Student: Which surface does this nanobody cover on its target, a DUF4326 domain-containing protein from Actinomycetes?

The target sequence is: MTLIRPRRITRQRTRGWRKPAAAVIVDRTSRWGNPFTVAAALAASEDQARALCREQYRRWITEAVPGQPDVLGSGRRTFDRRWVRAHLHELRGRVLCCPCPAGSPCHADVLGELADLCA

The starting nanobody is: DVQLQESGGGSVQAGGSLTLSCTASGLISFLNVFGWYRQAPGKERELIATILSEGSTFYKDSVQGRFIITRDNTGDNTKSTVTLQMNRLKPEDTAVYYCNTANMPSGQNTWGQGTRVTVSS

Tutor: It covers a largely nonpolar patch running from target F36 through L42 and A43, the helix bearing L52, Q56 and R59, and a strand around L72 and S74. Numbering is sequential along each chain, rather than by an antibody scheme. All structures and binding outcomes here are predictions from modeled complexes, not measurements.

Student: What does the swap F34Y do in the binder's CDR1?

Tutor: It leaves predicted binding about level. Either ring only grazes target L42, so the added hydroxyl seems to have little to offer. The starting design remains the current lead.

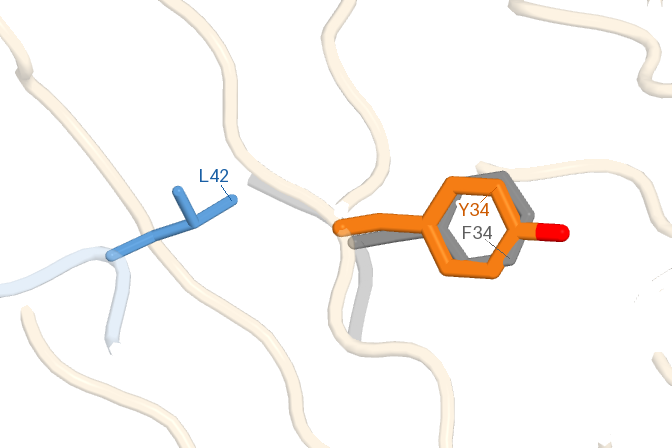
F34Y beside target L42, with the old side chain gray, the new one orange and target residues blue. Dashes in these pictures mark polar contacts in a single prediction; some don't hold up in repeat predictions, and the text doesn't count them.

Student: And G107A, in CDR3?

Tutor: That candidate is less likely to bind, by the model. Binder G107 brushes target A40, and with alanine no reliable binding arrangement emerges. There may be no room for a methyl group, or the loop may need glycine's backbone freedom.

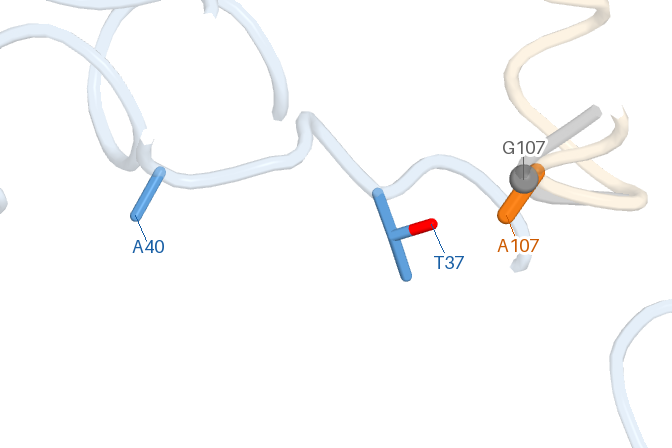
G107A near target T37 and A40.

Student: How about A102L, in the same loop?

Tutor: It comes out behind in the prediction. The binder's alanine rests against target L42, whereas the leucine version has no dependable placement. Leucine suits a nonpolar neighbor chemically, so size is the likelier problem.

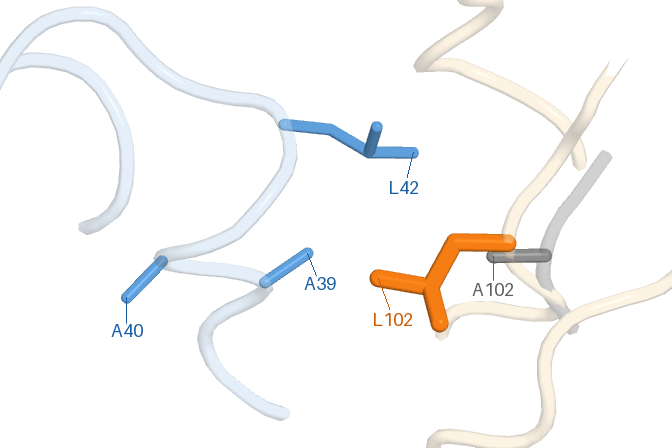
A102L with target A39, A40 and L42.

Student: What happens with L52N in CDR2?

Tutor: It is expected to hurt. Binder L52 lies against the target's own L52 and Q56, and with asparagine the model cannot settle on a complex. A polar amide is probably a poor substitute for hydrocarbon on this part of the helix.

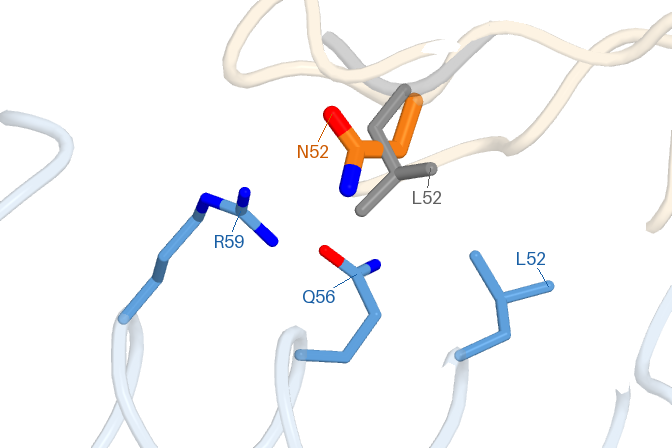
L52N laid onto the earlier design's pose, with target L52, Q56 and R59.

Student: What about V33W in CDR1?

Tutor: It makes a poorer predicted binder. Valine is among the binder side chains surrounding target L42, and tryptophan leaves the docking uncertain. Its large ring system plausibly crowds that space.

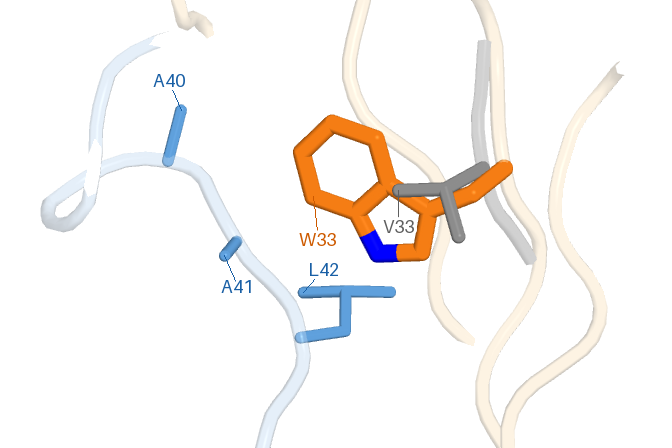
V33W laid onto the earlier design's pose, with target A40, A41 and L42.

Student: How does P105G fare in CDR3?

Tutor: The prediction is essentially unchanged. Proline touches target F36 and hydrogen-bonds through its backbone to S74, while glycine instead forms a backbone-to-backbone bond with target G75. Elsewhere, binder E54 gains target Q56 and binder M104 gains A40, but binder L31 loses L72 and binder F58 loses Q48. These trades may cancel, and the current lead stays.

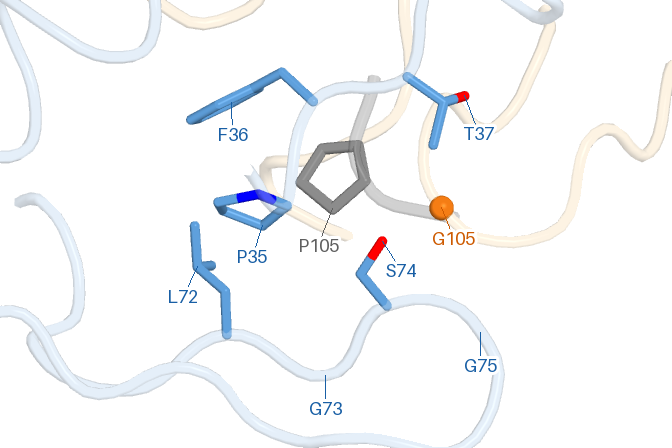
P105G with target F36, S74 and G75.

Student: And F58I in CDR2?

Tutor: It comes out far ahead in the prediction and becomes the current lead. Isoleucine keeps phenylalanine's contacts with target Q48 and L52 and adds A43, so a compact, branched side chain may fit better than a flat ring. Binder L52 loses target Q56, but binder F30 now reaches target W60, and framework N77 hydrogen-bonds to target Q68. Some of the benefit may come from that wider resettling.

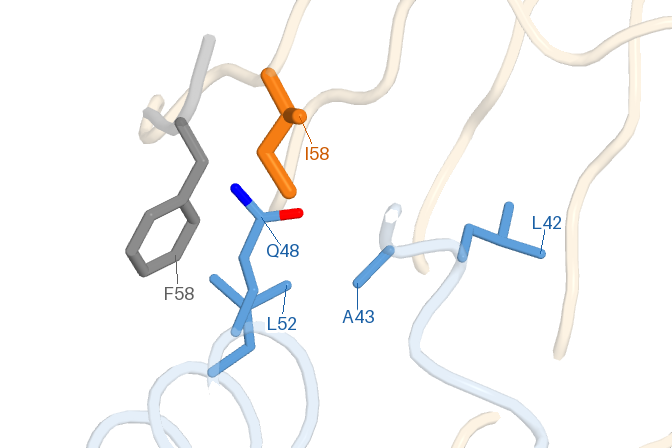
F58I among target L42, A43, Q48 and L52.

Student: With F58I in place, what does P105V do?

Tutor: It is computed to be unfavorable. Valine touches target P35 and F36 but lacks proline's backbone bond to S74. Binder L52 regains target Q56, while binder F30 leaves target Q56 and R59 for P69 and L72. Since glycine was tolerated earlier and bonded to G75, the trouble may be losing a backbone anchor in this region, rather than losing proline itself.

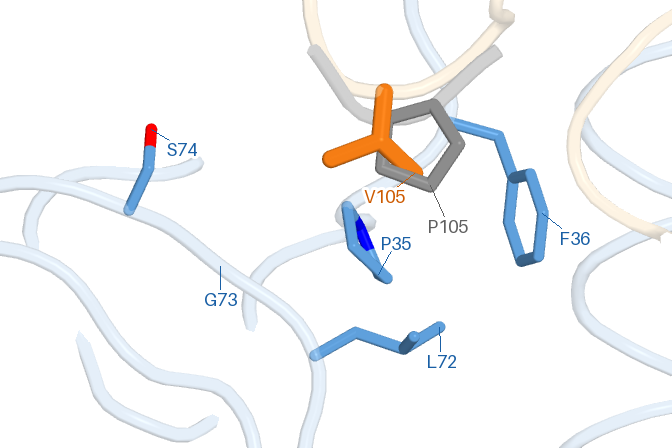
P105V with target P35, F36 and S74.

Student: What of S56T in CDR2?

Tutor: This candidate is a better predicted binder, and the current lead now carries F58I/S56T. In the previous lead, serine has no consistent partner, while threonine lightly touches target L52, E55 and R59. Binder V33 gains target A41 and binder L52 gains E55 and Q56, though binder F30 stops nestling against Q56. The added methyl may help by steadying CDR2 against the helix.

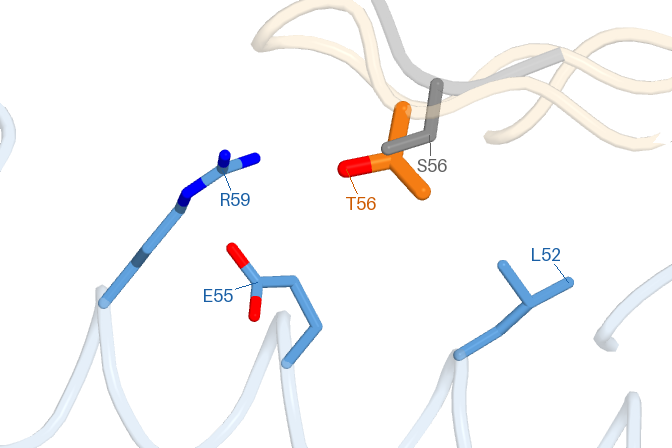
S56T near target L52, E55 and R59.

Student: How does E54Y turn out, nearby in CDR2?

Tutor: The model makes it less likely to bind. Glutamate lies against target R59 and V65. Tyrosine keeps V65 and bonds through its backbone to R59, but gives up the negative charge beside that arginine. Binder F30 also loses target F36, R59 and its backbone bond to Q56, so the cost may be partly indirect.

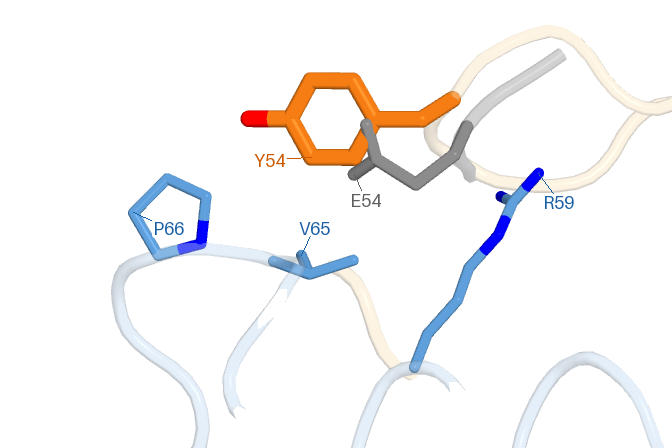
E54Y with target R59, V65 and P66.

Student: What does F30E do in CDR1?

Tutor: It falls far behind in the prediction. Phenylalanine sits among target F36, R59, W60, V65 and Q68, with a backbone bond to Q56. Glutamate keeps only V65 and Q68, and a charge probably suits these aromatic surroundings poorly. Binder V33 also loses target A41, binder L52 loses E55, and binder S53 loses its hydrogen bond to Q56.

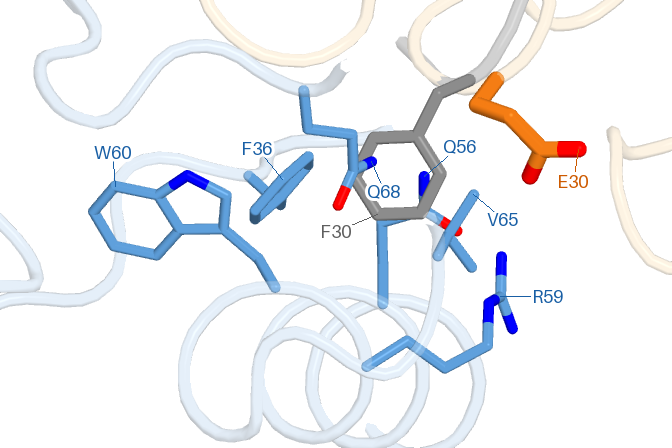
F30E with target F36, R59, W60, V65 and Q68.

Student: And F30Y?

Tutor: It is a much poorer predicted binder. Tyrosine moves away from target F36 and W60 to lie along G67, Q68 and P69, hydrogen-bonding to the G67 backbone. Binder V33, L52 and S53 suffer the same losses as with glutamate. The original site apparently does not accommodate the hydroxyl.

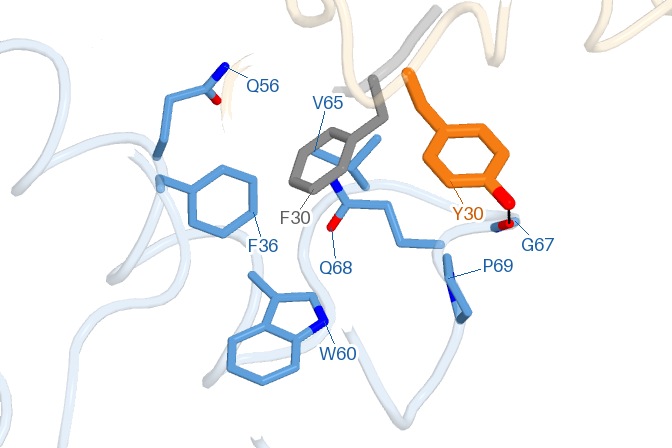
F30Y with target F36, W60, G67, Q68 and P69.

Student: What about F30M?

Tutor: It is expected to hurt badly. Of phenylalanine's target partners, methionine retains just V65. Binder L31 picks up target Q68 and binder E54 forms a salt bridge with R59, but the losses at binder V33, L52 and S53 recur. Being nonpolar seems insufficient here.

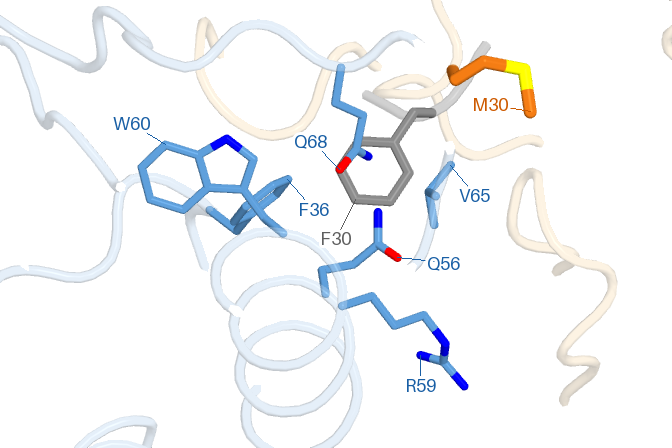
F30M with target F36, W60, V65 and Q68.

Student: How does F34A fare?

Tutor: It is computed to be strongly unfavorable. Alanine skims target L42 just as phenylalanine does, so direct contact does not explain it. Binder F30 loses target F36 and W60, and binder S53 switches its hydrogen bond from target Q56 to R59. Given that tyrosine was tolerated earlier, a ring here may support the binder's own structure and position CDR1.

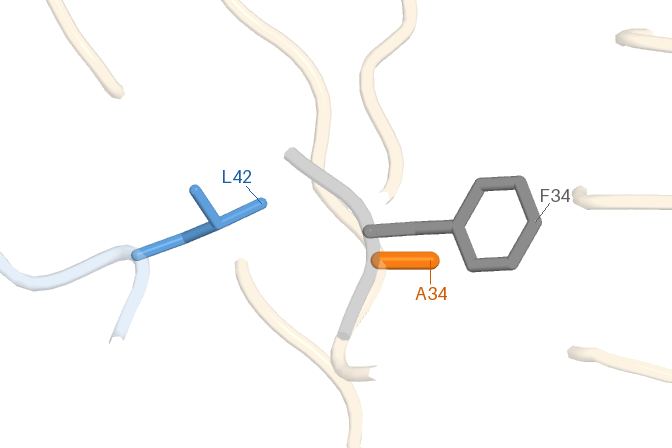
F34A beside target L42.

Student: What happens with F30L?

Tutor: That candidate is far less likely to bind, by the model. Leucine meets target G67 and Q68 instead of F36 and W60, with the same gains and losses elsewhere as methionine. Taken together, the swaps at this position suggest a site that needs a flat ring with no polar tip.

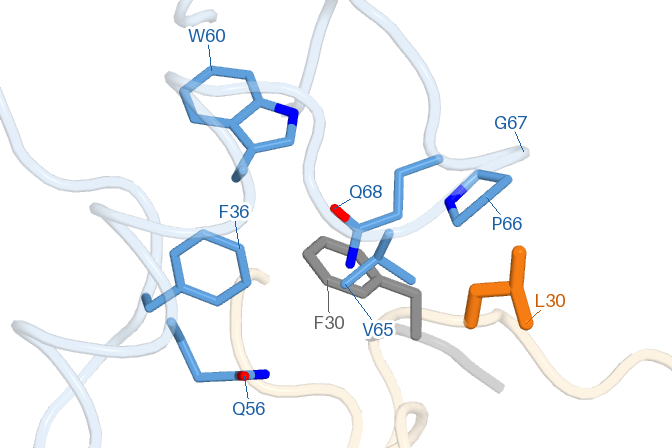
F30L with target F36, W60, G67 and Q68.

Student: And A102Y in CDR3?

Tutor: It ends up far behind in the prediction. Alanine fits against target A40 and L42. Tyrosine touches V38 and L42 and hydrogen-bonds to target T37, but the nanobody shifts position, with binder F30 losing target F36 and W60, and binder V33 losing A41. As with leucine, bulk is the probable cause, and a new bond does not make up for it.

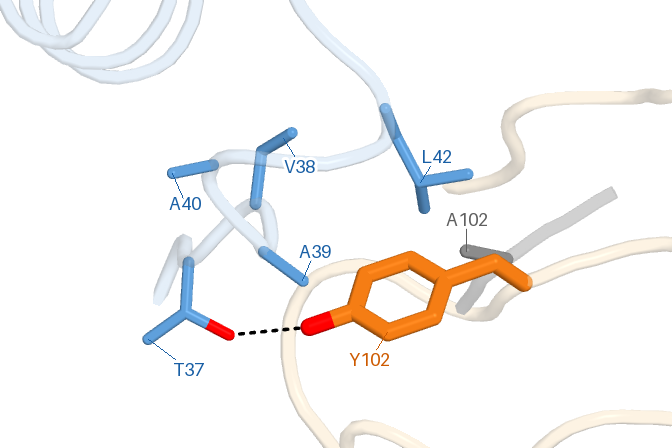
A102Y with target T37, V38, A40 and L42.

Student: What does T50F do in CDR2?

Tutor: It makes a far poorer predicted binder. Threonine both touches target L42 and hydrogen-bonds to its backbone, while phenylalanine yields no trustworthy complex. The ring lacks a hydroxyl for that bond and is probably too large as well.

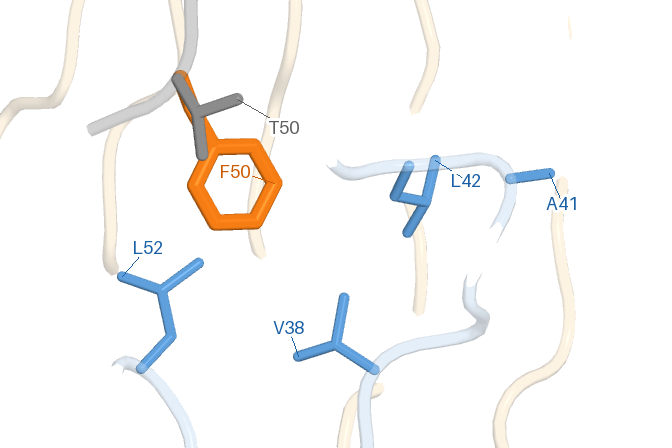
T50F with target V38, A41, L42 and L52.

Student: How about I28S in CDR1?

Tutor: It is computed to be very unfavorable. Isoleucine only brushes target Q68, and serine has no lasting contact. Binder L31 gains Q68 and binder E54 forms a salt bridge with target R59, but binder F30 loses F36, R59 and its backbone bond to Q56. The nonpolar isoleucine may help shape the loop that presents F30.

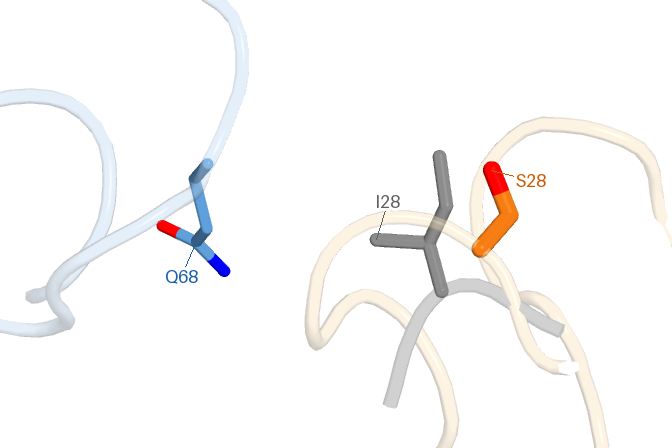
I28S near target Q68.

Student: And G107F in CDR3?

Tutor: It is expected to hurt greatly. Glycine lies lightly against target A40, and with phenylalanine the model finds no convincing fit. Alongside the alanine result, this suggests that space or backbone shape favors having no side chain here.

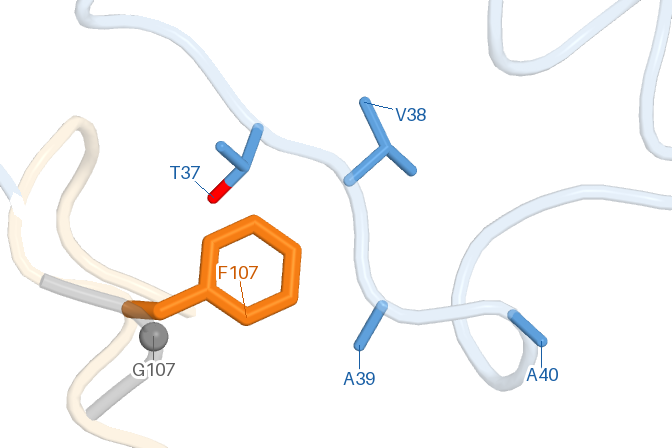
G107F with target T37, V38, A39 and A40.

Student: Which design is best overall?

Tutor: The one carrying F58I/S56T, which is far more likely to bind than the start, by the model, and has a confidently predicted interface.

Its sequence is: DVQLQESGGGSVQAGGSLTLSCTASGLISFLNVFGWYRQAPGKERELIATILSEGTTIYKDSVQGRFIITRDNTGDNTKSTVTLQMNRLKPEDTAVYYCNTANMPSGQNTWGQGTRVTVSS

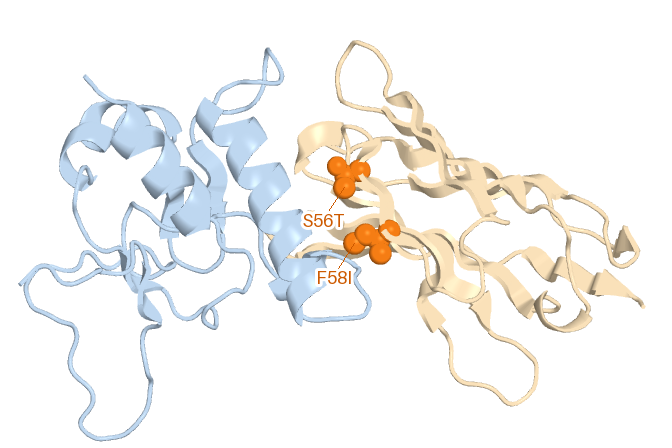
The whole final complex, with the target pale blue, the binder pale orange and the side chains that differ from the start as orange spheres.

Student: So what does this target want from a binder?

Tutor: The predictions favor phenylalanine at binder position 30, against target F36 and W60, apparently supported by a nonpolar I28 and an aromatic residue at binder position 34. Around target L42, they favor modest side chains at binder V33 and A102, and binder T50 for its hydrogen bond, with binder G107 left bare near target A40. Along the target helix, they favor the binder's nonpolar L52 and I58, threonine at 56, and E54 near target R59.

Binder L31, L47 and M104 add nonpolar contact, though none is varied here, and binder position 105 seems to need a backbone hydrogen bond to target S74 or G75. The predictions argue against bulk around target A40 and L42, a polar residue at binder position 52, and swaps that pull binder F30 from its site, even when they bring a new hydrogen bond or salt bridge.